The target, a bacterial YdhG-like domain-containing protein, has the sequence: MAAGANGDTESVANKTQPTGADVEEFLGTLTDDVTRADCGHLIDLMRAATGEPAAMWGPSIIGFGNRTYRYASGHHGNTALIGFAPRSTALVLYLSLDLDDHRDALQRLGKHRTGKGCLYIKRLADVDESELRALIESSVRAARALSADS

The starting design is a 76-residue minibinder: DEAEKIFIKFEEGAGKPSYEYYLEVMKEARKAGFTREEFAELFEEFLENMIMAGALSEEQVEELRKILREVLKEWQ

In silico complex, binder last:
């Protein structure tokens, strides 16, 4: 049986699944032009790094690719290889990196915050694009290595 | 800026959920000018991030949602 109580349906709070929702329709709901442009740029970077199309993984989460993992219970879960969400406080990047191993890159990145495995960036203009691209590429490589073992 | 400070406090309390801790965070947000709806929305964004990052268990997230509902009853 797939993760959760209802197989492929993810209603539990600590999981996400790809939905059928349209990414372009979601982007159209964003009223702030800078946020919408930053989302478009992140989509370009993550699509280039993954070779995968963007898909909605929640009401406002955009993800790329898919990997499975196992819970201690023995059930399987799904997550994207990489993704992001435009939130009220910041763009949130969901990286599969141990960010402690990337301190030098983060120091060069520009304005950001990390917490609980998330990378928070308020505006892409605040960060160095080549450093961001390198972090995204590293995240995709790490996520693929996890998929090979799971 | 104020939203970020509140968000960080959500993170600091998440490992050991406490009604009293989150009640105090709510009072700070109210003093900082948040509406009840804005506080609830920020909290839900925080929970969605923790789920996506795999940082909290299902039990922890559910406990925090229960705490949110109880804390919001005290909004005045």
């Amino acid at each position: 049986m797939a993760a959760g109580a209802n197989g492929d349906t993810e209603s539990v709070a600590n999981k996400t699944q790809p939905t059928g929702a349209d990414v372009e329709e979601f982007l159209g709901t964003l009223t702030d032009d800078v946020t919408r442009a930053d989302c478009g740029h992140l989509i370009d970077l993550m699509r280039a790094a993954t070779g995968e199309p963007a898909a909605m993984w929640g009401p406002s989460i955009i993800g790329f690719g898919n990997r499975t993992y196992r819970y201690a219970s023995g059930h399987h879960g799904n997550t994207a290889l990489i993704g992001f969400a435009p939130r009220s406080t910041a763009l949130v990047l969901y990286l599969s990196l141990d960010l402690d191993d990337h301190r030098d890159a983060l120091q060069r990145l520009g304005k950001h915050r990390t917490g609980k495995g998330c990378l928070y960036i308020k505006r892409l203009a605040d960060v160095d694009e080549s450093e961001l691209r390198a972090l995204i590429e590293s995240s995709v490589r790490a996520a693929r290595a996890l998929s090979a073992d799971s | 800026d104020e939203a970020e400070k509140i968000f960080i406090k959500f993170e600091e309390g998440a490992g050991k959920p406490s009604y009293e801790y989150y009640l105090e965070v709510m009072k700070e947000a109210r003093k900082a000018g948040f509406t009840r709806e804005e506080f609830a929305e920020l909290f839900e964004e925080f929970l969605e991030n923790m789920i996506m990052a795999g940082a909290l268990s299902e039990e922890q997230v559910e406990e925090l949602r229960k705490i949110l509902r109880e804390v919001l009853k005290e909004w005045q």

The site on the target combines strand residues, including Arg87, Val92, Tyr94, Arg113 and Tyr120, with loop residues such as Ile61, Ser88, Thr89, Lys116 and Lys122. The binder faces it mainly with helices 1 and 3. Every structure and outcome described here is computed rather than measured. Each variant is made from, and compared with, the current lead, initially the starting design.

## Variant 1: p.Met52Arg

Binder Met52, in helix 3, rests against target Ile61 and Tyr94. With arginine in its place, the modelled interaction gets far weaker. No reliable pose emerges, plausibly because this hydrophobic patch cannot accommodate a charge.

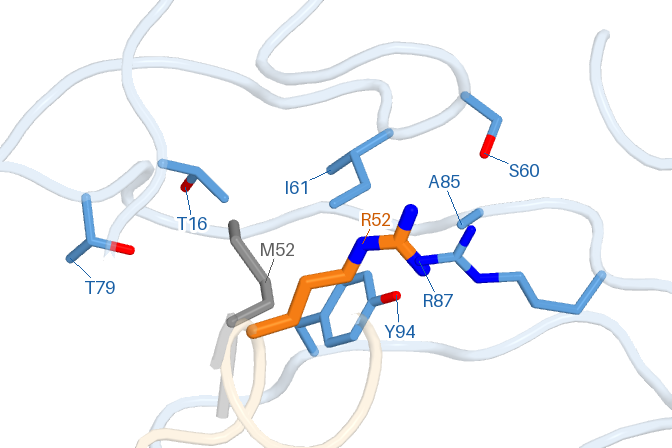
The p.Met52Arg variant is overlaid on the lead's pose near target Ile61 and Tyr94, with the old side chain gray, the new one orange and target residues blue. These views use one predicted model apiece and draw its polar contacts as dashes; the description keeps to bonds found in a majority of the models.

## Variant 2: p.Ile8Thr

Threonine replaces the binder's Ile8, a helix 1 residue lying against target Arg113. The variant scores below the current lead. Thr8 only grazes the arginine, suggesting that a larger nonpolar side chain is needed to cover it.

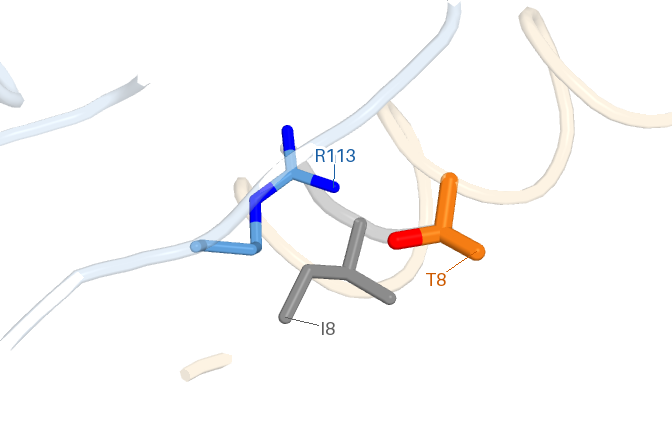
Mutation p.Ile8Thr is shown beside target Arg113.

## Variant 3: p.Glu11Tyr

In binder helix 1, Glu11 forms a salt bridge with target Arg113, lies against Lys116 and hydrogen-bonds to Tyr120. Tyrosine here brings a large predicted loss. The complex cannot be modelled with confidence, and both the missing charge and the bulky ring may contribute.

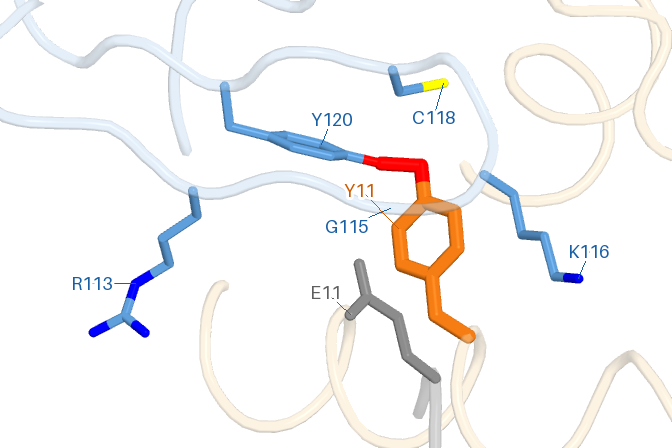
Target Arg113, Lys116 and Tyr120 are drawn around p.Glu11Tyr.

## Variant 4: p.Ala3Ile

Ala3, early in binder helix 1, just reaches target Thr89. Enlarging it to isoleucine leaves predicted affinity about the same. Ile3 does settle against Thr89, but this peripheral contact appears to add little.

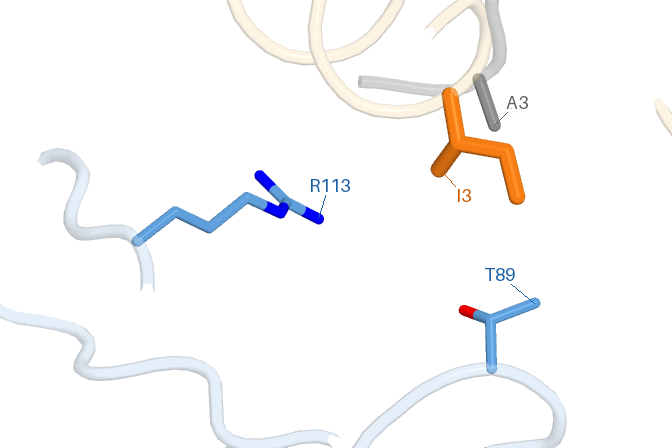
Mutation p.Ala3Ile appears near target Thr89 and Arg113, with the old binder overlaid on the new pose.

## Variant 5: p.Ile51His

The binder's Ile51, in helix 3, brushes target Thr16 and is exchanged for histidine. The variant scores about level with the current lead. His51 skims target Thr16, Tyr69 and Tyr71, probably too lightly to matter.

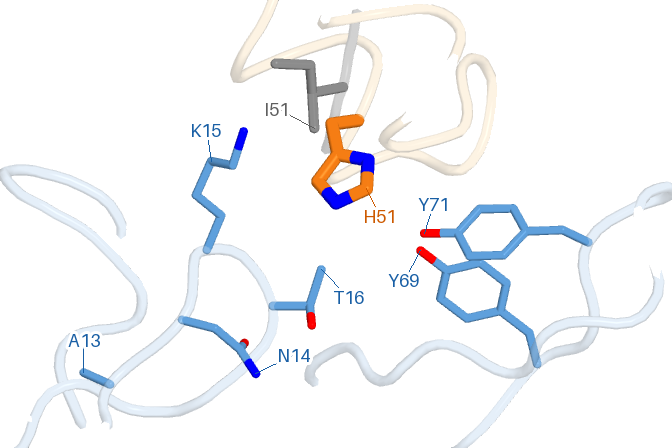
Mutation p.Ile51His is shown with target Thr16, Tyr69 and Tyr71.

## Variant 6: p.Asn49Tyr

Asn49 of binder helix 3 hydrogen-bonds to target Arg87 and Tyr94 while fitting against Val92 and Tyr94. Tyrosine is expected to reduce affinity sharply. The binder has no dependable placement, and the likely cause is that a large ring can neither fit the amide's space nor reproduce its hydrogen bonds.

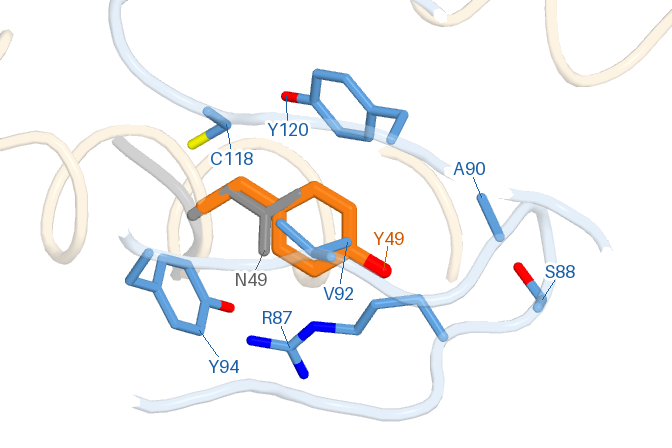
The p.Asn49Tyr variant is laid onto the lead's pose among target Arg87, Val92 and Tyr94.

## Variant 7: p.Phe7Asp

Aspartate replaces binder Phe7, which leans on target Tyr120 from helix 1. The modelled interaction is essentially unchanged. Asp7 makes only glancing contact with target Thr89 and Arg113, while binder Glu4 gains packing against target Arg113, and binder Ala53 against target Gly117. Either these contacts offset the lost ring, or the ring contributes little.

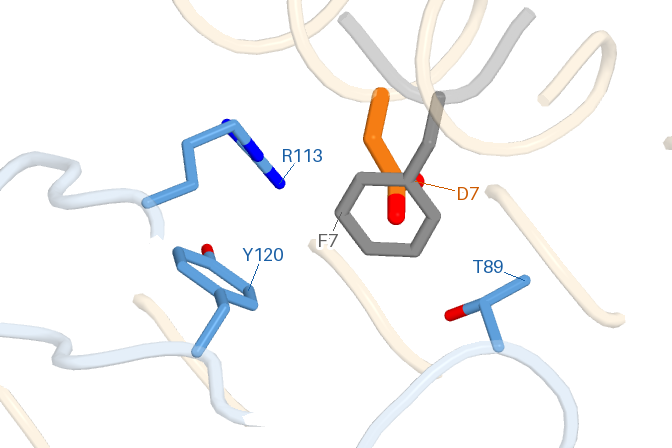
Target Thr89, Arg113 and Tyr120 are drawn with p.Phe7Asp.

## Variant 8: p.Glu11Gln

Glutamine keeps the shape but removes the charge of binder Glu11, the partner of target Arg113, Lys116 and Tyr120. The result is a predicted loss. Gln11 rests against target Gly115 and gives up the original contacts, which suggests that they depend on the carboxylate.

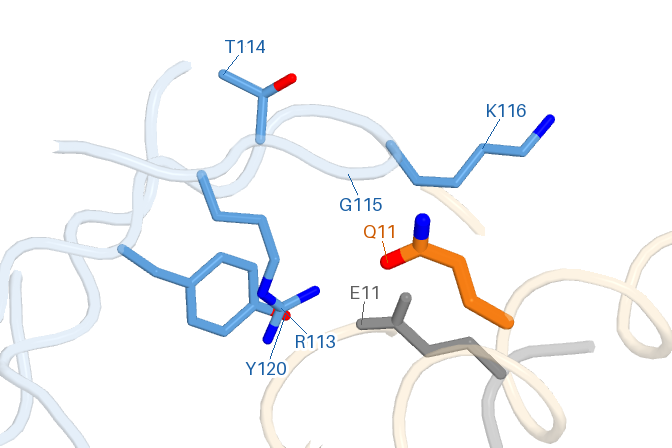
Mutation p.Glu11Gln is shown with target Arg113, Gly115, Lys116 and Tyr120.

## Variant 9: p.Glu11Lys

Lysine reverses the charge of binder Glu11, which pairs with target Arg113. This variant scores far below the current lead. No trustworthy pose is found, consistent with repulsion by target Arg113 and Lys116. Aromatic, amide and basic replacements thus all point to a preference for an acid here.

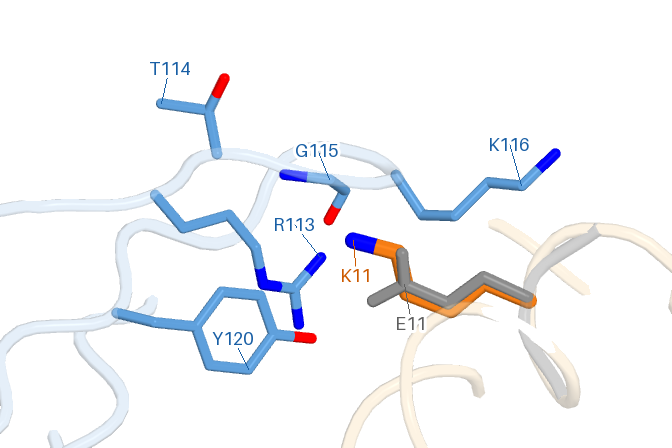
The p.Glu11Lys variant is overlaid on the lead's pose beside target Arg113, Lys116 and Tyr120.

## Variant 10: p.Ile51Asn

Binder Ile51, in marginal contact with target Thr16, becomes a small, polar asparagine. There is no appreciable predicted gain or loss. Asn51 lightly touches target Lys15, Thr16, Tyr69 and Tyr71, as might be expected of a tolerant position on the rim.

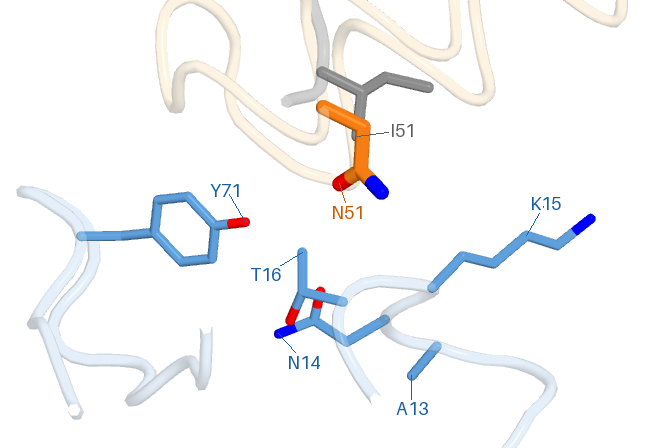
Target Lys15, Thr16 and Tyr71 appear alongside p.Ile51Asn.

## Variant 11: p.Glu41Lys

Glu41, in binder helix 3, has no stable contact with the target. When it becomes lysine, the modelled interaction gets stronger, and this variant replaces the starting design as the current lead. Lys41 merely grazes target Ser88, so direct contacts do not explain the gain. A change in the charge balance along this acidic helix is one possibility.

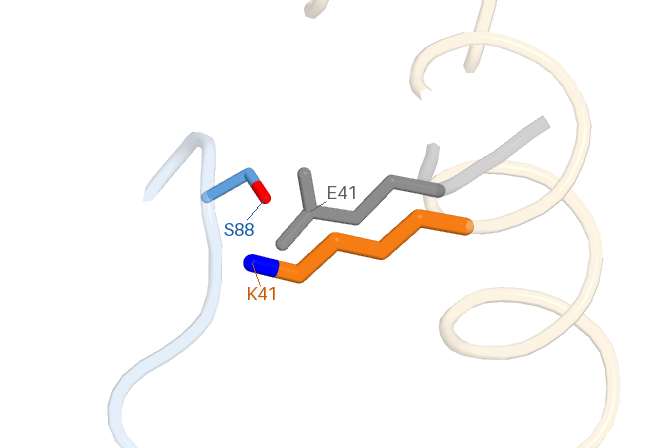
Mutation p.Glu41Lys is shown beside target Ser88.

## Variant 12: p.Ile51Leu

In the lead carrying Lys41, binder Ile51 makes no persistent target contact. Its isomer leucine scores about the same and is not kept. Leu51 is equally disengaged, and a contact between binder Glu11 and target Gly115 disappears at no evident cost.

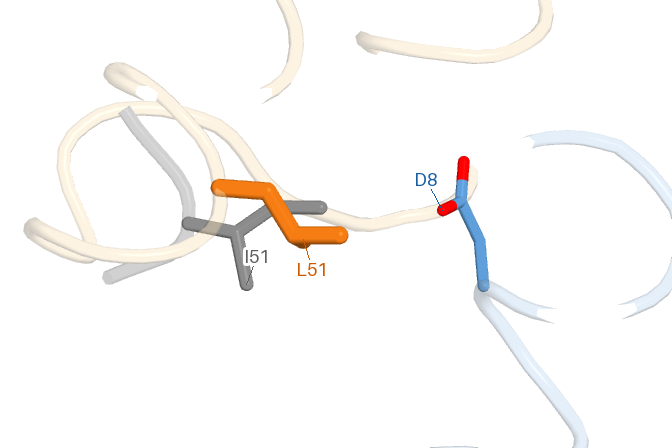
Target Asp8 is drawn with p.Ile51Leu.

## Variant 13: p.Phe7Val

Valine replaces the ring of binder Phe7, which lies against target Tyr120. The mutation is expected to enhance affinity, and it joins Lys41 in the current lead. Val7 only brushes target Thr89 and Arg113. Elsewhere, binder Glu45 gains packing against target Ser88, and binder Glu11 loses its contact with target Gly115.

Removing the ring may let the binder settle more favorably. Since aspartate gives no predicted gain, valine's nonpolar character may also count, although the two are tested in different leads.

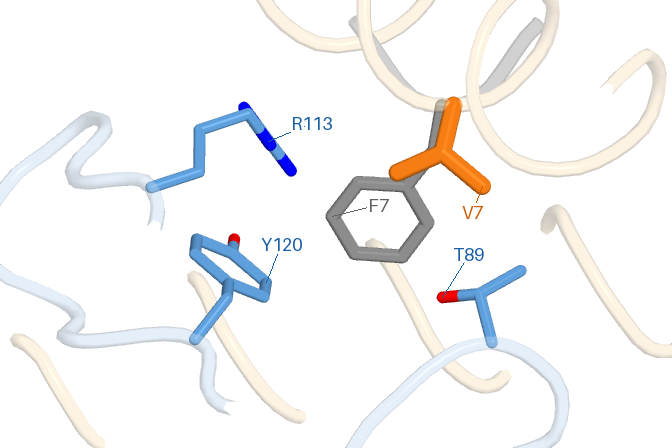
Mutation p.Phe7Val is shown with target Thr89, Arg113 and Tyr120.

## Variant 14: p.Glu45Trp

Glu45 of binder helix 3 fits against target Arg87 and Ser88, hydrogen-bonding to the serine's side chain and backbone. Tryptophan makes the modelled interaction much weaker. The pose becomes uncertain, probably because the indole is too large and cannot accept those hydrogen bonds.

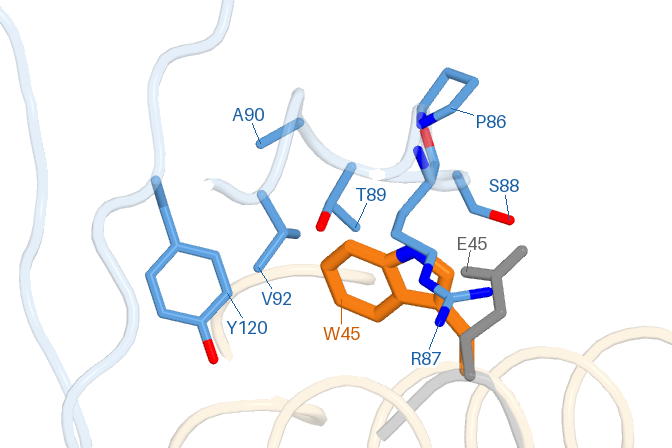
The p.Glu45Trp variant is laid onto the lead's pose near target Arg87, Ser88 and Thr89.

## Variant 15: p.Met52Phe

Phenylalanine takes the place of binder Met52, which contacts target Ile61 and Tyr94. Predicted affinity holds steady, and the lead keeps methionine. Phe52 preserves both contacts and also reaches target Trp57. Set beside the arginine variant, this suggests that hydrophobicity matters more here than exact shape.

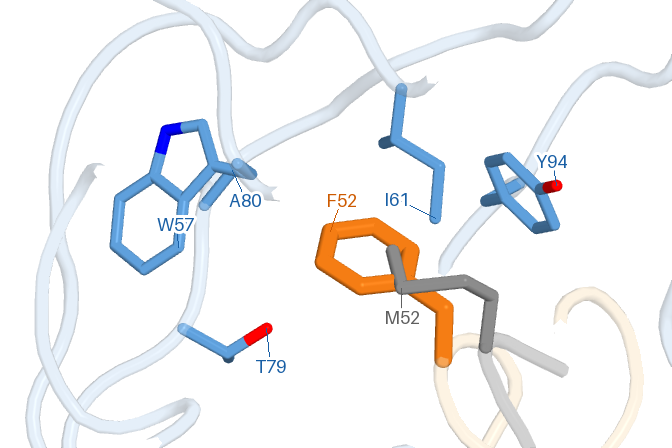
Target Trp57, Ile61 and Tyr94 are drawn around p.Met52Phe.

## Variant 16: p.Glu58Lys

Binder Glu58, in helix 4, scarcely reaches target Asn14 in the current lead. Reversing its charge has no clear predicted effect. Lys58 has no lasting target contact, so the link to Asn14 seems dispensable.

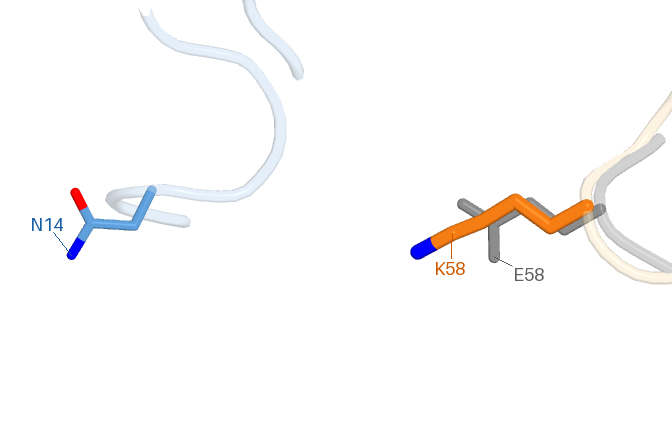
Mutation p.Glu58Lys is shown with target Asn14.

## Variant 17: p.Leu42His

Histidine replaces binder Leu42, a helix 3 residue in faint contact with target Ser88 and Thr89. The variant scores on a par with the current lead and is not retained. His42 touches the same residues lightly, while binder Glu45 loses its packing and hydrogen bonds with Ser88. The predicted loss with tryptophan at position 45 may therefore owe more to bulk, or to disturbing target Arg87, than to those bonds.

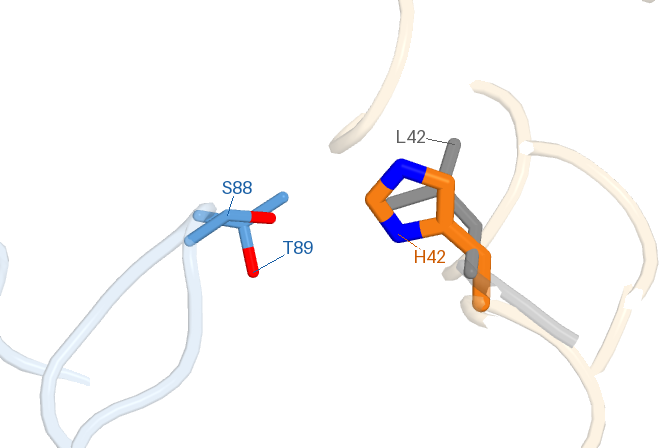
Target Ser88 and Thr89 appear alongside p.Leu42His.

## What the predictions favor

The best design overall is p.Phe7Val/p.Glu41Lys, which scores far above the starting design and has a confidently predicted interface. Its sequence is: DEAEKIVIKFEEGAGKPSYEYYLEVMKEARKAGFTREEFAKLFEEFLENMIMAGALSEEQVEELRKILREVLKEWQ

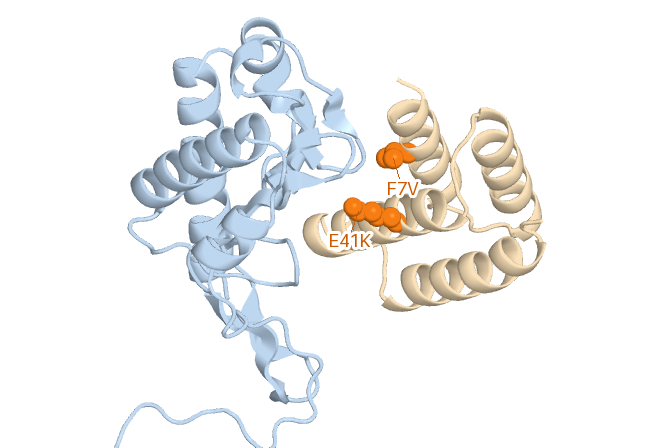
The whole final complex is shown with the target pale blue, the binder pale orange and the side chains of p.Phe7Val/p.Glu41Lys as orange spheres.

The predictions favor a binder that meets this target's basic residues with acids and supports them with nonpolar packing. On binder helix 1, Glu11 should keep its carboxylate for target Arg113 and Tyr120, and Ile8 its hydrophobic bulk against Arg113. On helix 3, the models favor Glu45 beside target Arg87 and Ser88, the compact amide of Asn49 at Arg87 and Tyr94, and methionine or phenylalanine at position 52 against Ile61 and Tyr94.

Other binder residues take part in the modelled interface but are not varied: Glu4 forms salt bridges with target Arg113 and Lys122, Glu48 pairs with target Arg87, and Met50 lies against target Lys116.

At the margins of the interface, binder position 7 is predicted to do better with valine and position 41 with lysine, though neither makes close contact. Positions 3, 42, 51 and 58 tolerate the replacements tried. The predictions argue against positive charge at positions 11 and 52, neutralizing Glu11, a small polar residue at position 8, and large aromatic rings at positions 11, 45 and 49.